The binder covers a patch of Vibrio nucleoside 2-deoxyribosyltransferase centered on one helix, whose exposed face offers valine, leucine and isoleucine between polar and acidic ends. Neighboring loops and the target's N-terminus complete the surface.

Target sequence: MNRSIFLATTITSLIDAQGRFVEEERHKLEYILRTLRVETGLEVFCAIEREKWGEELMTGEVCTSLDFIGLDNADYVVALPANSYGVHVELGWASALKKPMTIILSASEGAKSPLIEGLGTMCDVNYQVCSEAAPIPSMKEWDAILPSVIQHVSREFKRTAA

Starting minibinder, 67 residues: IREFFRMTRRELEELLAVMQEDLKAYKKEHGNGAESKKTVREAEWKIEVVEELIKSKQRKEERRRAQ

Here is the predicted structure of the unmutated complex.
């Protein structure tokens, strides 16, 4: 069974002047990717990893196409929306496709949107809150969130396997 | 790229074969200059889109047969 998680993260605002993903934020995402892969045993798709952390940024047409295909194929979504327009578009796709998901809301004021807070009325959402005002949770905050993600993933795959 | 999403899996497989042959011919006729490297890279990305669409449609066909 080749089930997968789509990790939706802020990208554009975290690209530095040299066109590279900010190193501190990359390390946090690499930790998230590693722990998700190890603990779930699933493939995890991440657009900025595919694009080599800025070294191979794809055109908008290509990345939009690959992101939609990857999301359509995914069995679960983990989203870090923050103020990212891209993540909000992907959440619109995910909710319309009825994907189960975890949404991690940050203390950032711009991450709060009535539509994001209300998505749980339309689809199966595990809401988690990161106390830090950062677009990507620290390793410590992610460690606190991860058990709830694993539990939700397990419940969803048990339900669909029946 | 948008038209690829409307194509059947069989049509996409035929397109993929043509795209791969065109890229191979292009590489034979052109060197390693910066312009030809960009052209190659963009072609490879489009091939990747077609490959992923083929896999996606195949997965959906297999799910329908399993029902």
């Amino acid at each position: 069974m080749n089930r997968s998680i789509f990790l939706a993260t802020t990208i554009t605002s975290l690209i530095d002047a040299q066109g590279r993903f900010v190193e501190e934020e990359r390390h946090k995402l690499e930790y998230i990717l590693r722990t998700l892969r190890v603990e779930t045993g699933l493939e995890v798709f991440c657009a900025i990893e595919r694009e080599k952390w800025g070294e191979e940024l794809m055109t908008g047409e290509v990345c939009t196409s690959l992101d939609f295909i990857g999301l359509d194929n995914a069995d679960y979504v983990v989203a870090l929306p923050a103020n990212s327009y891209g993540v909000h578009v992907e959440l619109g796709w995910a909710s319309a496709l009825k994907k189960p998901m975890t949404i991690i809301l940050s203390a950032s004021e711009g991450a709060k949107s009535p539509l994001i807070e209300g998505l749980g009325t339309m689809c199966d959402v595990n809401y988690q809150v990161c106390s830090e005002a950062a677009p990507i949770p620290s390793m410590k905050e992610w460690d606190a969130i991860l058990p709830s993600v694993i539990q939700h993933v397990s419940r969803e795959f048990k339900r669909t396997a029946a | 790229i948008r038209e690829f999403f409307r194509m059947t899996r069989r049509e996409l497989e035929e397109l993929l074969a043509v795209m791969q042959e065109d890229l191979k011919a292009y590489k034979k006729e052109h060197g390693n200059g910066a312009e030809s490297k960009k052209t190659v890279r963009e072609a490879e990305w489009k091939i990747e889109v077609v490959e992923e669409l083929i896999k996606s449609k195949q997965r959906k066909e297999e799910r329908r047969r399993a029902q």

The binder lays its third helix along the target's V62, S65, L66 and I69, reaching the E56–M58 loop at one end and D72, N73 and D75 at the other. All structures and binding effects here are computed, not measured. Each mutant is made from, and compared with, the best design so far: the incumbent.

## F5L

What does leucine do at position 5, in the binder's first helix? F5L is predicted to destabilize the complex. F5 rests against the target's S65 and I69, whereas the mutant cannot be placed reliably. Being hydrophobic may not be enough here.

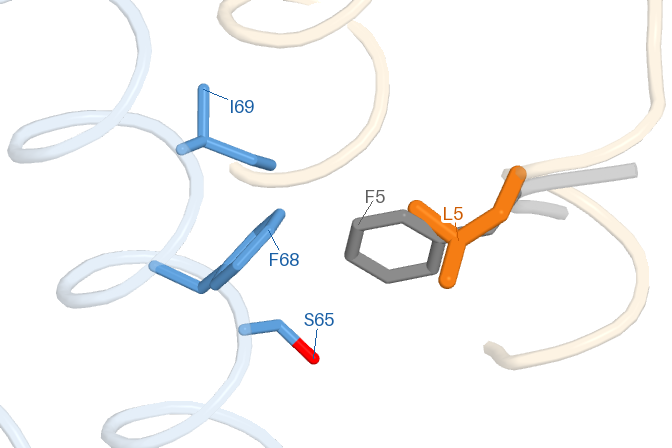
F5L, with the old side chain gray, the new one orange, and target residues S65, F68 and I69 blue. In every panel, a dashed line is a polar contact in that particular model; the description keeps to bonds found in a majority of the models.

## F4W

What about a larger ring next door? F4W is predicted to stabilize the complex and becomes the incumbent. Neither ring keeps a contact with the target. Binder V49 picks up target V62 while binder I1 loses it, but the contacts leave the gain unexplained.

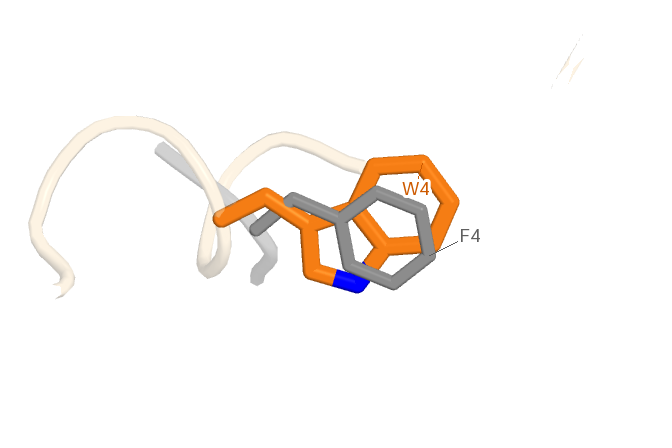
F4W, with no target residue near enough to draw.

## F5Q/R41N/E62K

How do changes across the first and third helices fare? Strong destabilization is predicted for F5Q/R41N/E62K. In the incumbent, F5 touches target S65, F68 and I69, R41 forms a salt bridge with target E56, and E62 has no lasting partner. The mutant's placement is uncertain, though losing the ring and the charge pair could both matter.

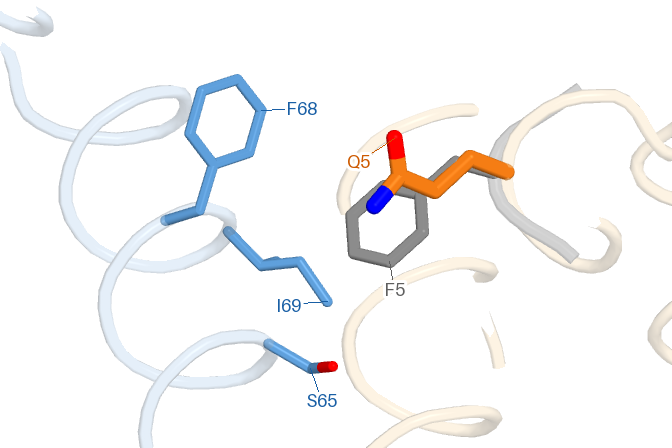
F5Q beside target S65, F68 and I69.

## E42F/L53E/R59K

What if the changes stay within the third helix? E42F/L53E/R59K is predicted to destabilize the complex greatly. Beforehand, binder E42 grazes target T59, L53 covers target I69, and R59 meets target N73 and hydrogen-bonds to the N2 backbone. No dependable arrangement emerges afterward. A charge beside nonpolar I69 is one plausible cause.

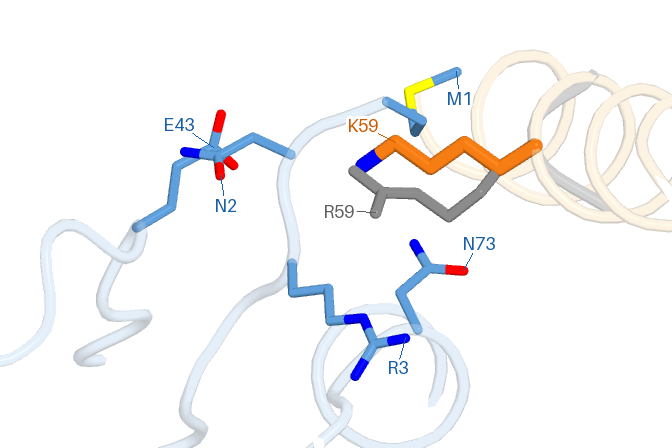
R59K, overlaid on the earlier design's pose, with target M1, N2, R3, E43 and N73.

## W45D

What happens when a bulky third-helix ring becomes a small acid? W45D leaves predicted stability about the same, and the incumbent stays. Tryptophan touches target L57, M58 and V62; aspartate keeps the last two, while binder R59 gains a salt bridge to target D75. The ring appears dispensable.

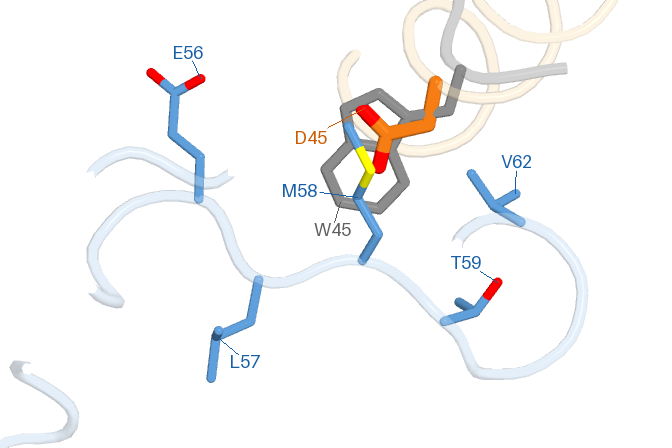
W45D among target E56, L57, M58, T59 and V62.

## W45Y/R59E

And tyrosine there, with a charge reversal farther along? W45Y/R59E is predicted to destabilize the complex. Y45 keeps target M58 and V62 and hydrogen-bonds to the E56 backbone. E59 loses arginine's bond to target N2 and only brushes the target's M1 and N73. An acid may be unwelcome near target D75, though neither change is isolated.

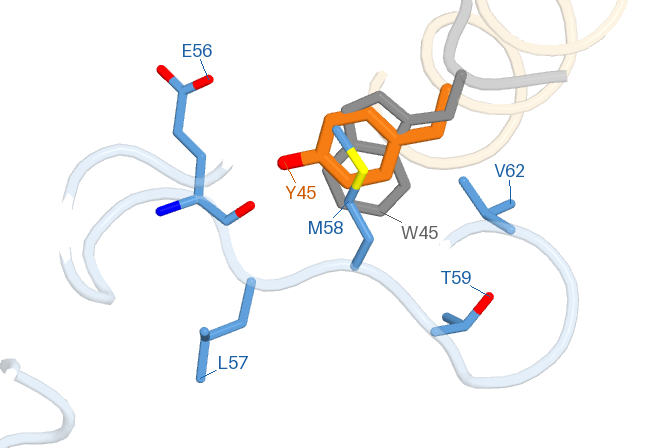
W45Y among target E56, L57, M58, T59 and V62.

## F5S

How does a small polar residue do at position 5? The prediction for F5S is a destabilized complex. Serine merely skims target I69 and N73, apparently too short to replace the ring. Elsewhere, binder E52 loses target I69, and R63 loses its salt bridge to target D75.

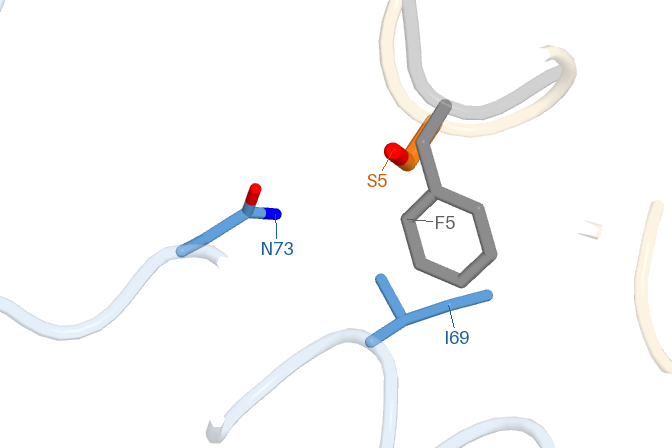
F5S near target I69 and N73, with the old binder overlaid on the new pose.

## F5Y/E52I

What comes of adding a hydroxyl to the ring while making position 52 nonpolar? F5Y/E52I is predicted to destabilize the complex sharply. Binder E52 lies against target L66 and I69, adjoining F5's patch. The mutant has no trustworthy placement, so the contacts cannot separate the two changes.

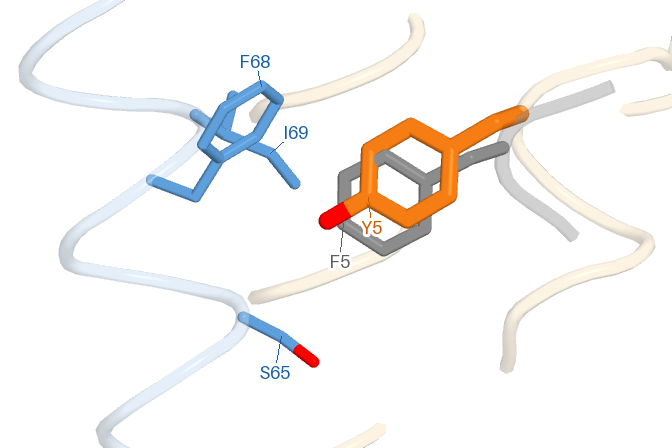
F5Y beside target S65, F68 and I69.

## F5Q/R59Y/R63Y

How does glutamine at 5 combine with tyrosines near the binder's C-terminus? F5Q/R59Y/R63Y brings a large predicted destabilization. Its binding geometry is unresolved, but it removes F5's ring and the arginines that engage the target's N2 backbone and D75. Tyrosine cannot reproduce R63's salt bridge.

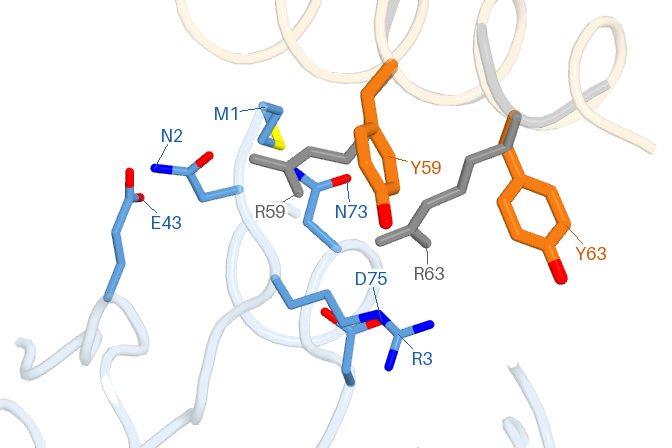
R59Y and R63Y with target M1, N2, R3, E43, N73 and D75.

## F5Y/E52S/L53Y

What about tyrosine at 5 in different company? F5Y/E52S/L53Y is predicted to destabilize the complex. S52 and Y53 both retain target I69, and binder I1 regains target V62. However, position 52 loses target L66 and Y5 holds no contact, hinting that a hydroxyl suits F5's patch poorly.

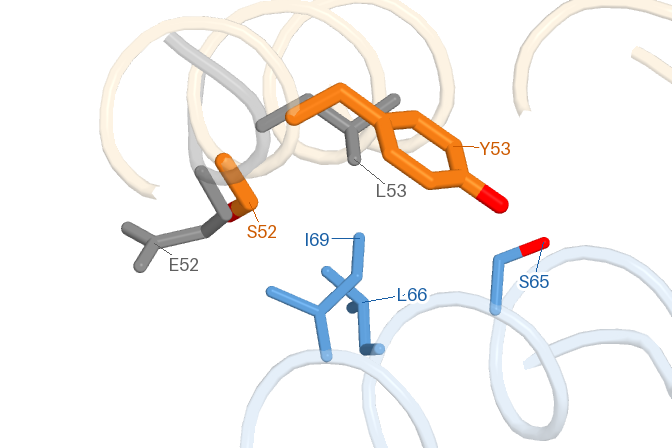
E52S and L53Y with target S65, L66 and I69.

## I1M/R59L

What do methionine at the binder's tip and leucine at 59 bring? Together, I1M/R59L is predicted to stabilize the complex, and both changes carry forward. Position 1 still touches target E61. L59 gives up the hydrogen bond to target N2 and nestles against the target's M1 and N73. Nonpolar contact may repay that loss, but either change could be responsible.

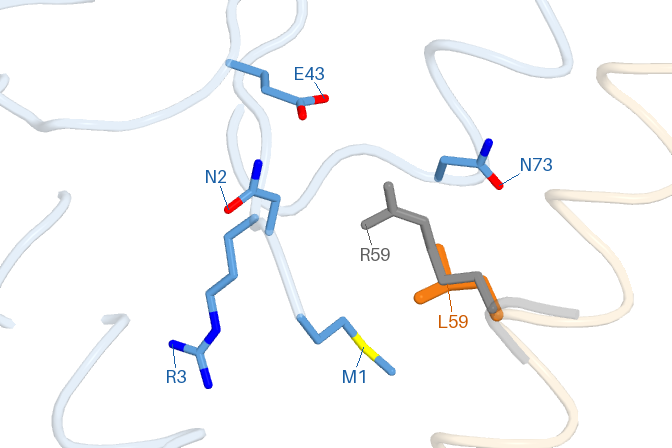
R59L with target M1, N2, R3, E43 and N73.

## K60Y

How does a ring fare in place of the neighboring lysine? K60Y is predicted to destabilize the complex severely. The salt bridge to target D72 disappears, and tyrosine finds no lasting partner. Since this change comes alone, it suggests that the charge pair matters.

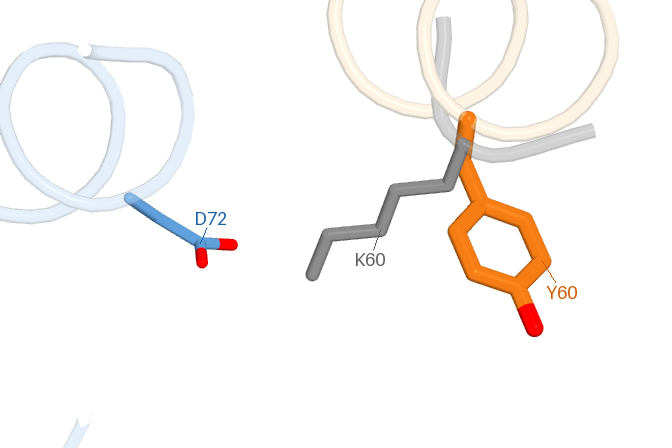
K60Y beside target D72.

## W45D on the current incumbent

Does aspartate at 45 behave differently now? W45D again leaves predicted stability essentially unchanged and is not kept. Contacts with target L57 and T59 vanish, while those with M58 and V62 remain and seem to suffice.

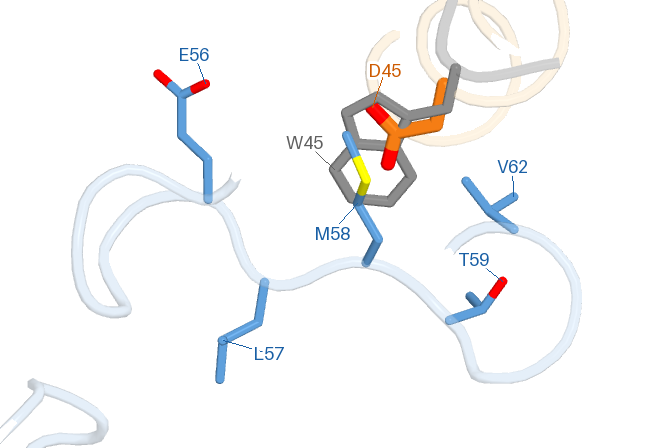
W45D with target E56, L57, M58, T59 and V62.

## F5V/R41N

What follows from shortening positions 5 and 41? The complex is predicted to be greatly destabilized by F5V/R41N. The mutant cannot be positioned with confidence. Valine probably covers less of the target helix than phenylalanine, and neutral asparagine cannot form a salt bridge with target E56.

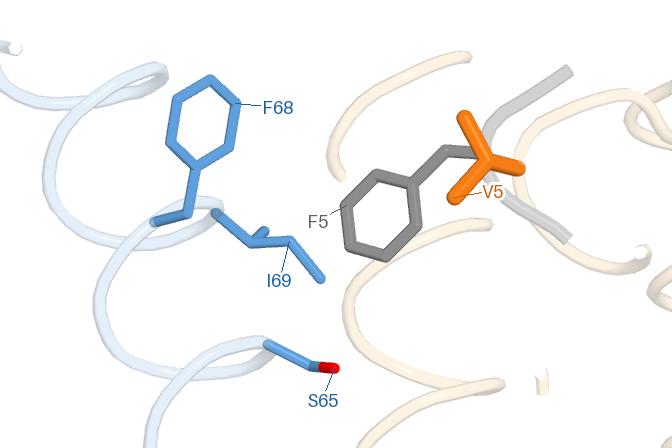
F5V beside target S65, F68 and I69.

## F5P

What does proline do in the first helix? F5P is predicted to destabilize the complex. The ring's contacts with target S65, F68 and I69 go, with nothing steady replacing them. Proline may also disturb the helical backbone.

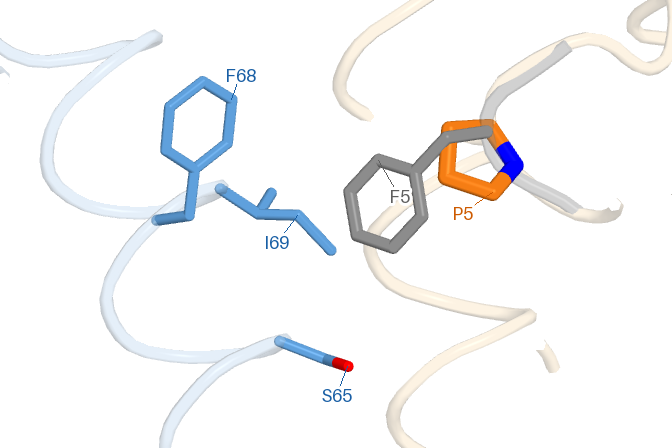
F5P beside target S65, F68 and I69.

## V49A/E52K

How does the middle of the third helix take a trim and a charge reversal? V49A/E52K causes a large predicted destabilization. In the incumbent, V49 sits against target V62, S65 and L66, and E52 against target L66 and I69. The mutant's geometry is uncertain, but thinning this central cover could be costly.

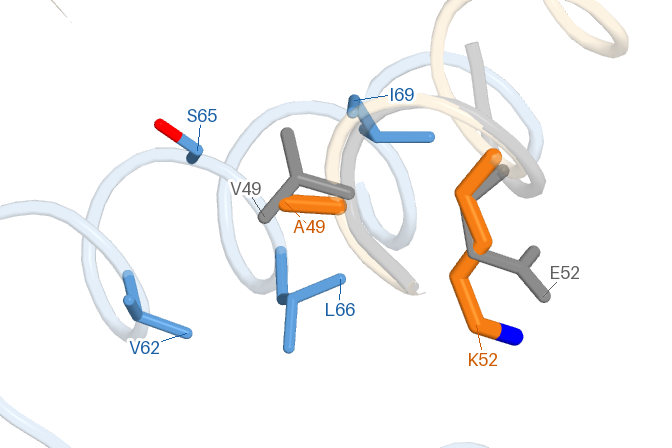
V49A and E52K with target V62, S65, L66 and I69.

## M1I/T8S/L59K

What if isoleucine returns to 1, loop position 8 becomes serine and 59 turns positive? M1I/T8S/L59K is predicted to destabilize the complex. I1 keeps target E61, and position 8 remains unengaged. K59 keeps the target's M1, loses N73, and gains a hydrogen bond to the N2 backbone and a salt bridge to D75. These contacts don't explain the decline; added polar bonds guarantee no gain.

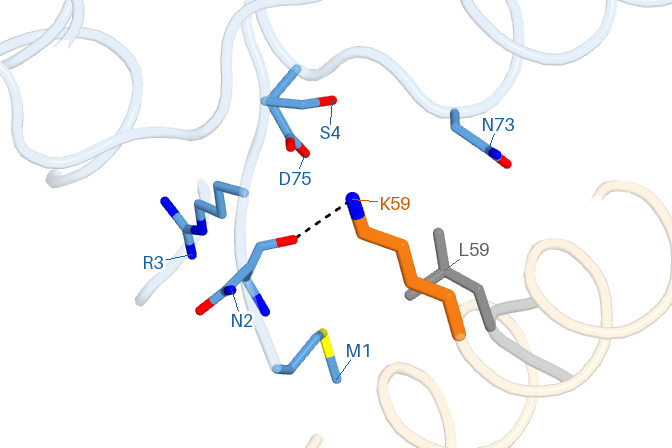
L59K with target M1, N2, R3, S4, N73 and D75.

## R41K/W45D/E52A

How does aspartate at 45 fare alongside lysine at 41 and alanine at 52? R41K/W45D/E52A is predicted to stabilize the complex and becomes the incumbent. K41 trades the salt bridge with target E56 for close contact with it and hydrogen bonds to the E56 and L57 backbones. D45 keeps target M58 and V62, A52 keeps only target I69, and F5 loses target F68. Because W45D alone is neutral, the gain probably involves K41, A52 or the combination.

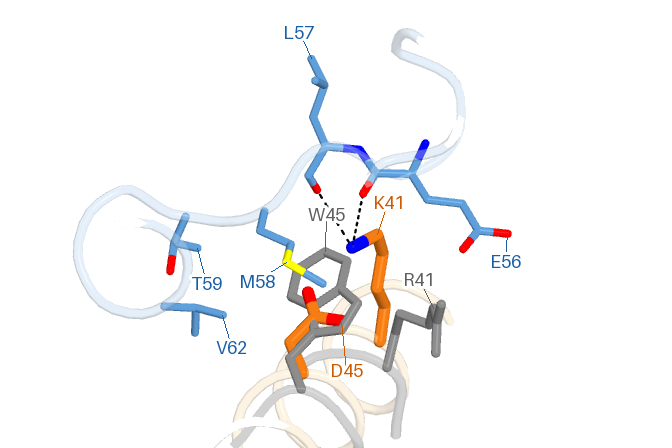
W45D and R41K with target E56, L57, M58, T59 and V62.

## F5N/E48D/S56E

What about asparagine at 5, a shorter acid at 48 and a new acid at 56? F5N/E48D/S56E is predicted to destabilize the complex heavily, leaving no reliable placement. In the incumbent, F5 covers target S65 and I69, E48 touches target L66, and S56 hydrogen-bonds to target N73. Disturbing any of these could contribute.

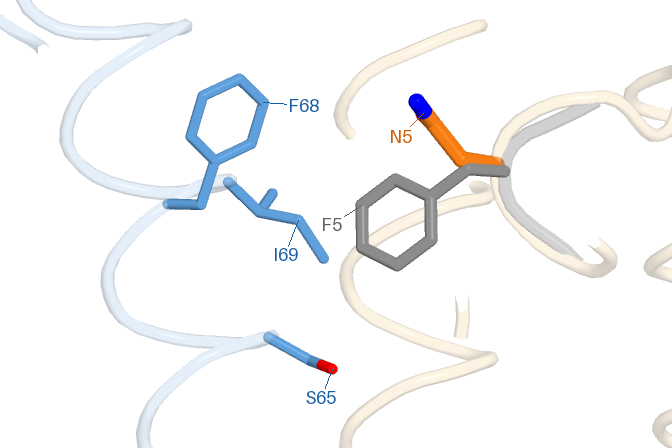
F5N, overlaid on the earlier design's pose, with target S65, F68 and I69.

## What this target wants

The best design carries I1M/F4W/R41K/W45D/E52A/R59L. Its complex is predicted to be far more stable than the starting one, with a confidently modelled interface.

Final sequence: MREWFRMTRRELEELLAVMQEDLKAYKKEHGNGAESKKTVKEAEDKIEVVEALIKSKQLKEERRRAQ

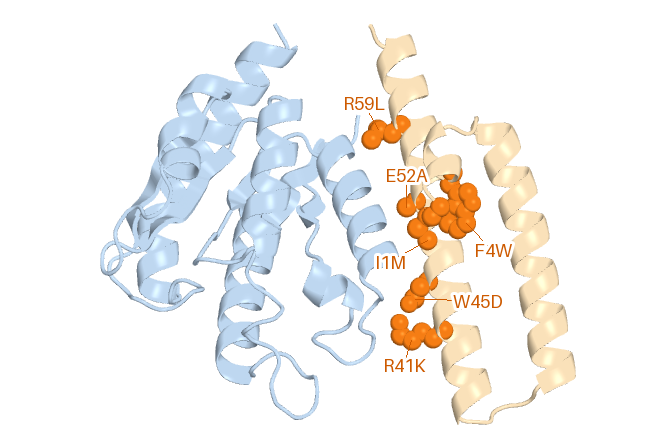
The final complex, with the target pale blue, the binder pale orange and side chains that differ from the start as orange spheres.

The predictions favor nonpolar cover for the target helix from V62 to I69, supplied by binder F5, V49, A52 and L53, with E48 alongside. Phenylalanine at 5 is the clearest preference: every mutant replacing it fares worse. Tryptophan is favored at 4, despite making no steady contact.

At the target's E56–M58 loop, the favored combination has lysine at 41 bonding to the backbone, while 45 accepts tryptophan or aspartate. At the opposite end, binder K60 and R63 pair with target D72 and D75, and S56 and L59 meet target N73.

The predictions argue against replacing F5 or giving up K60's salt bridge. More tentatively, since these changes come only in combinations, they discourage shrinking V49 or placing acids at 53, 56 or 59.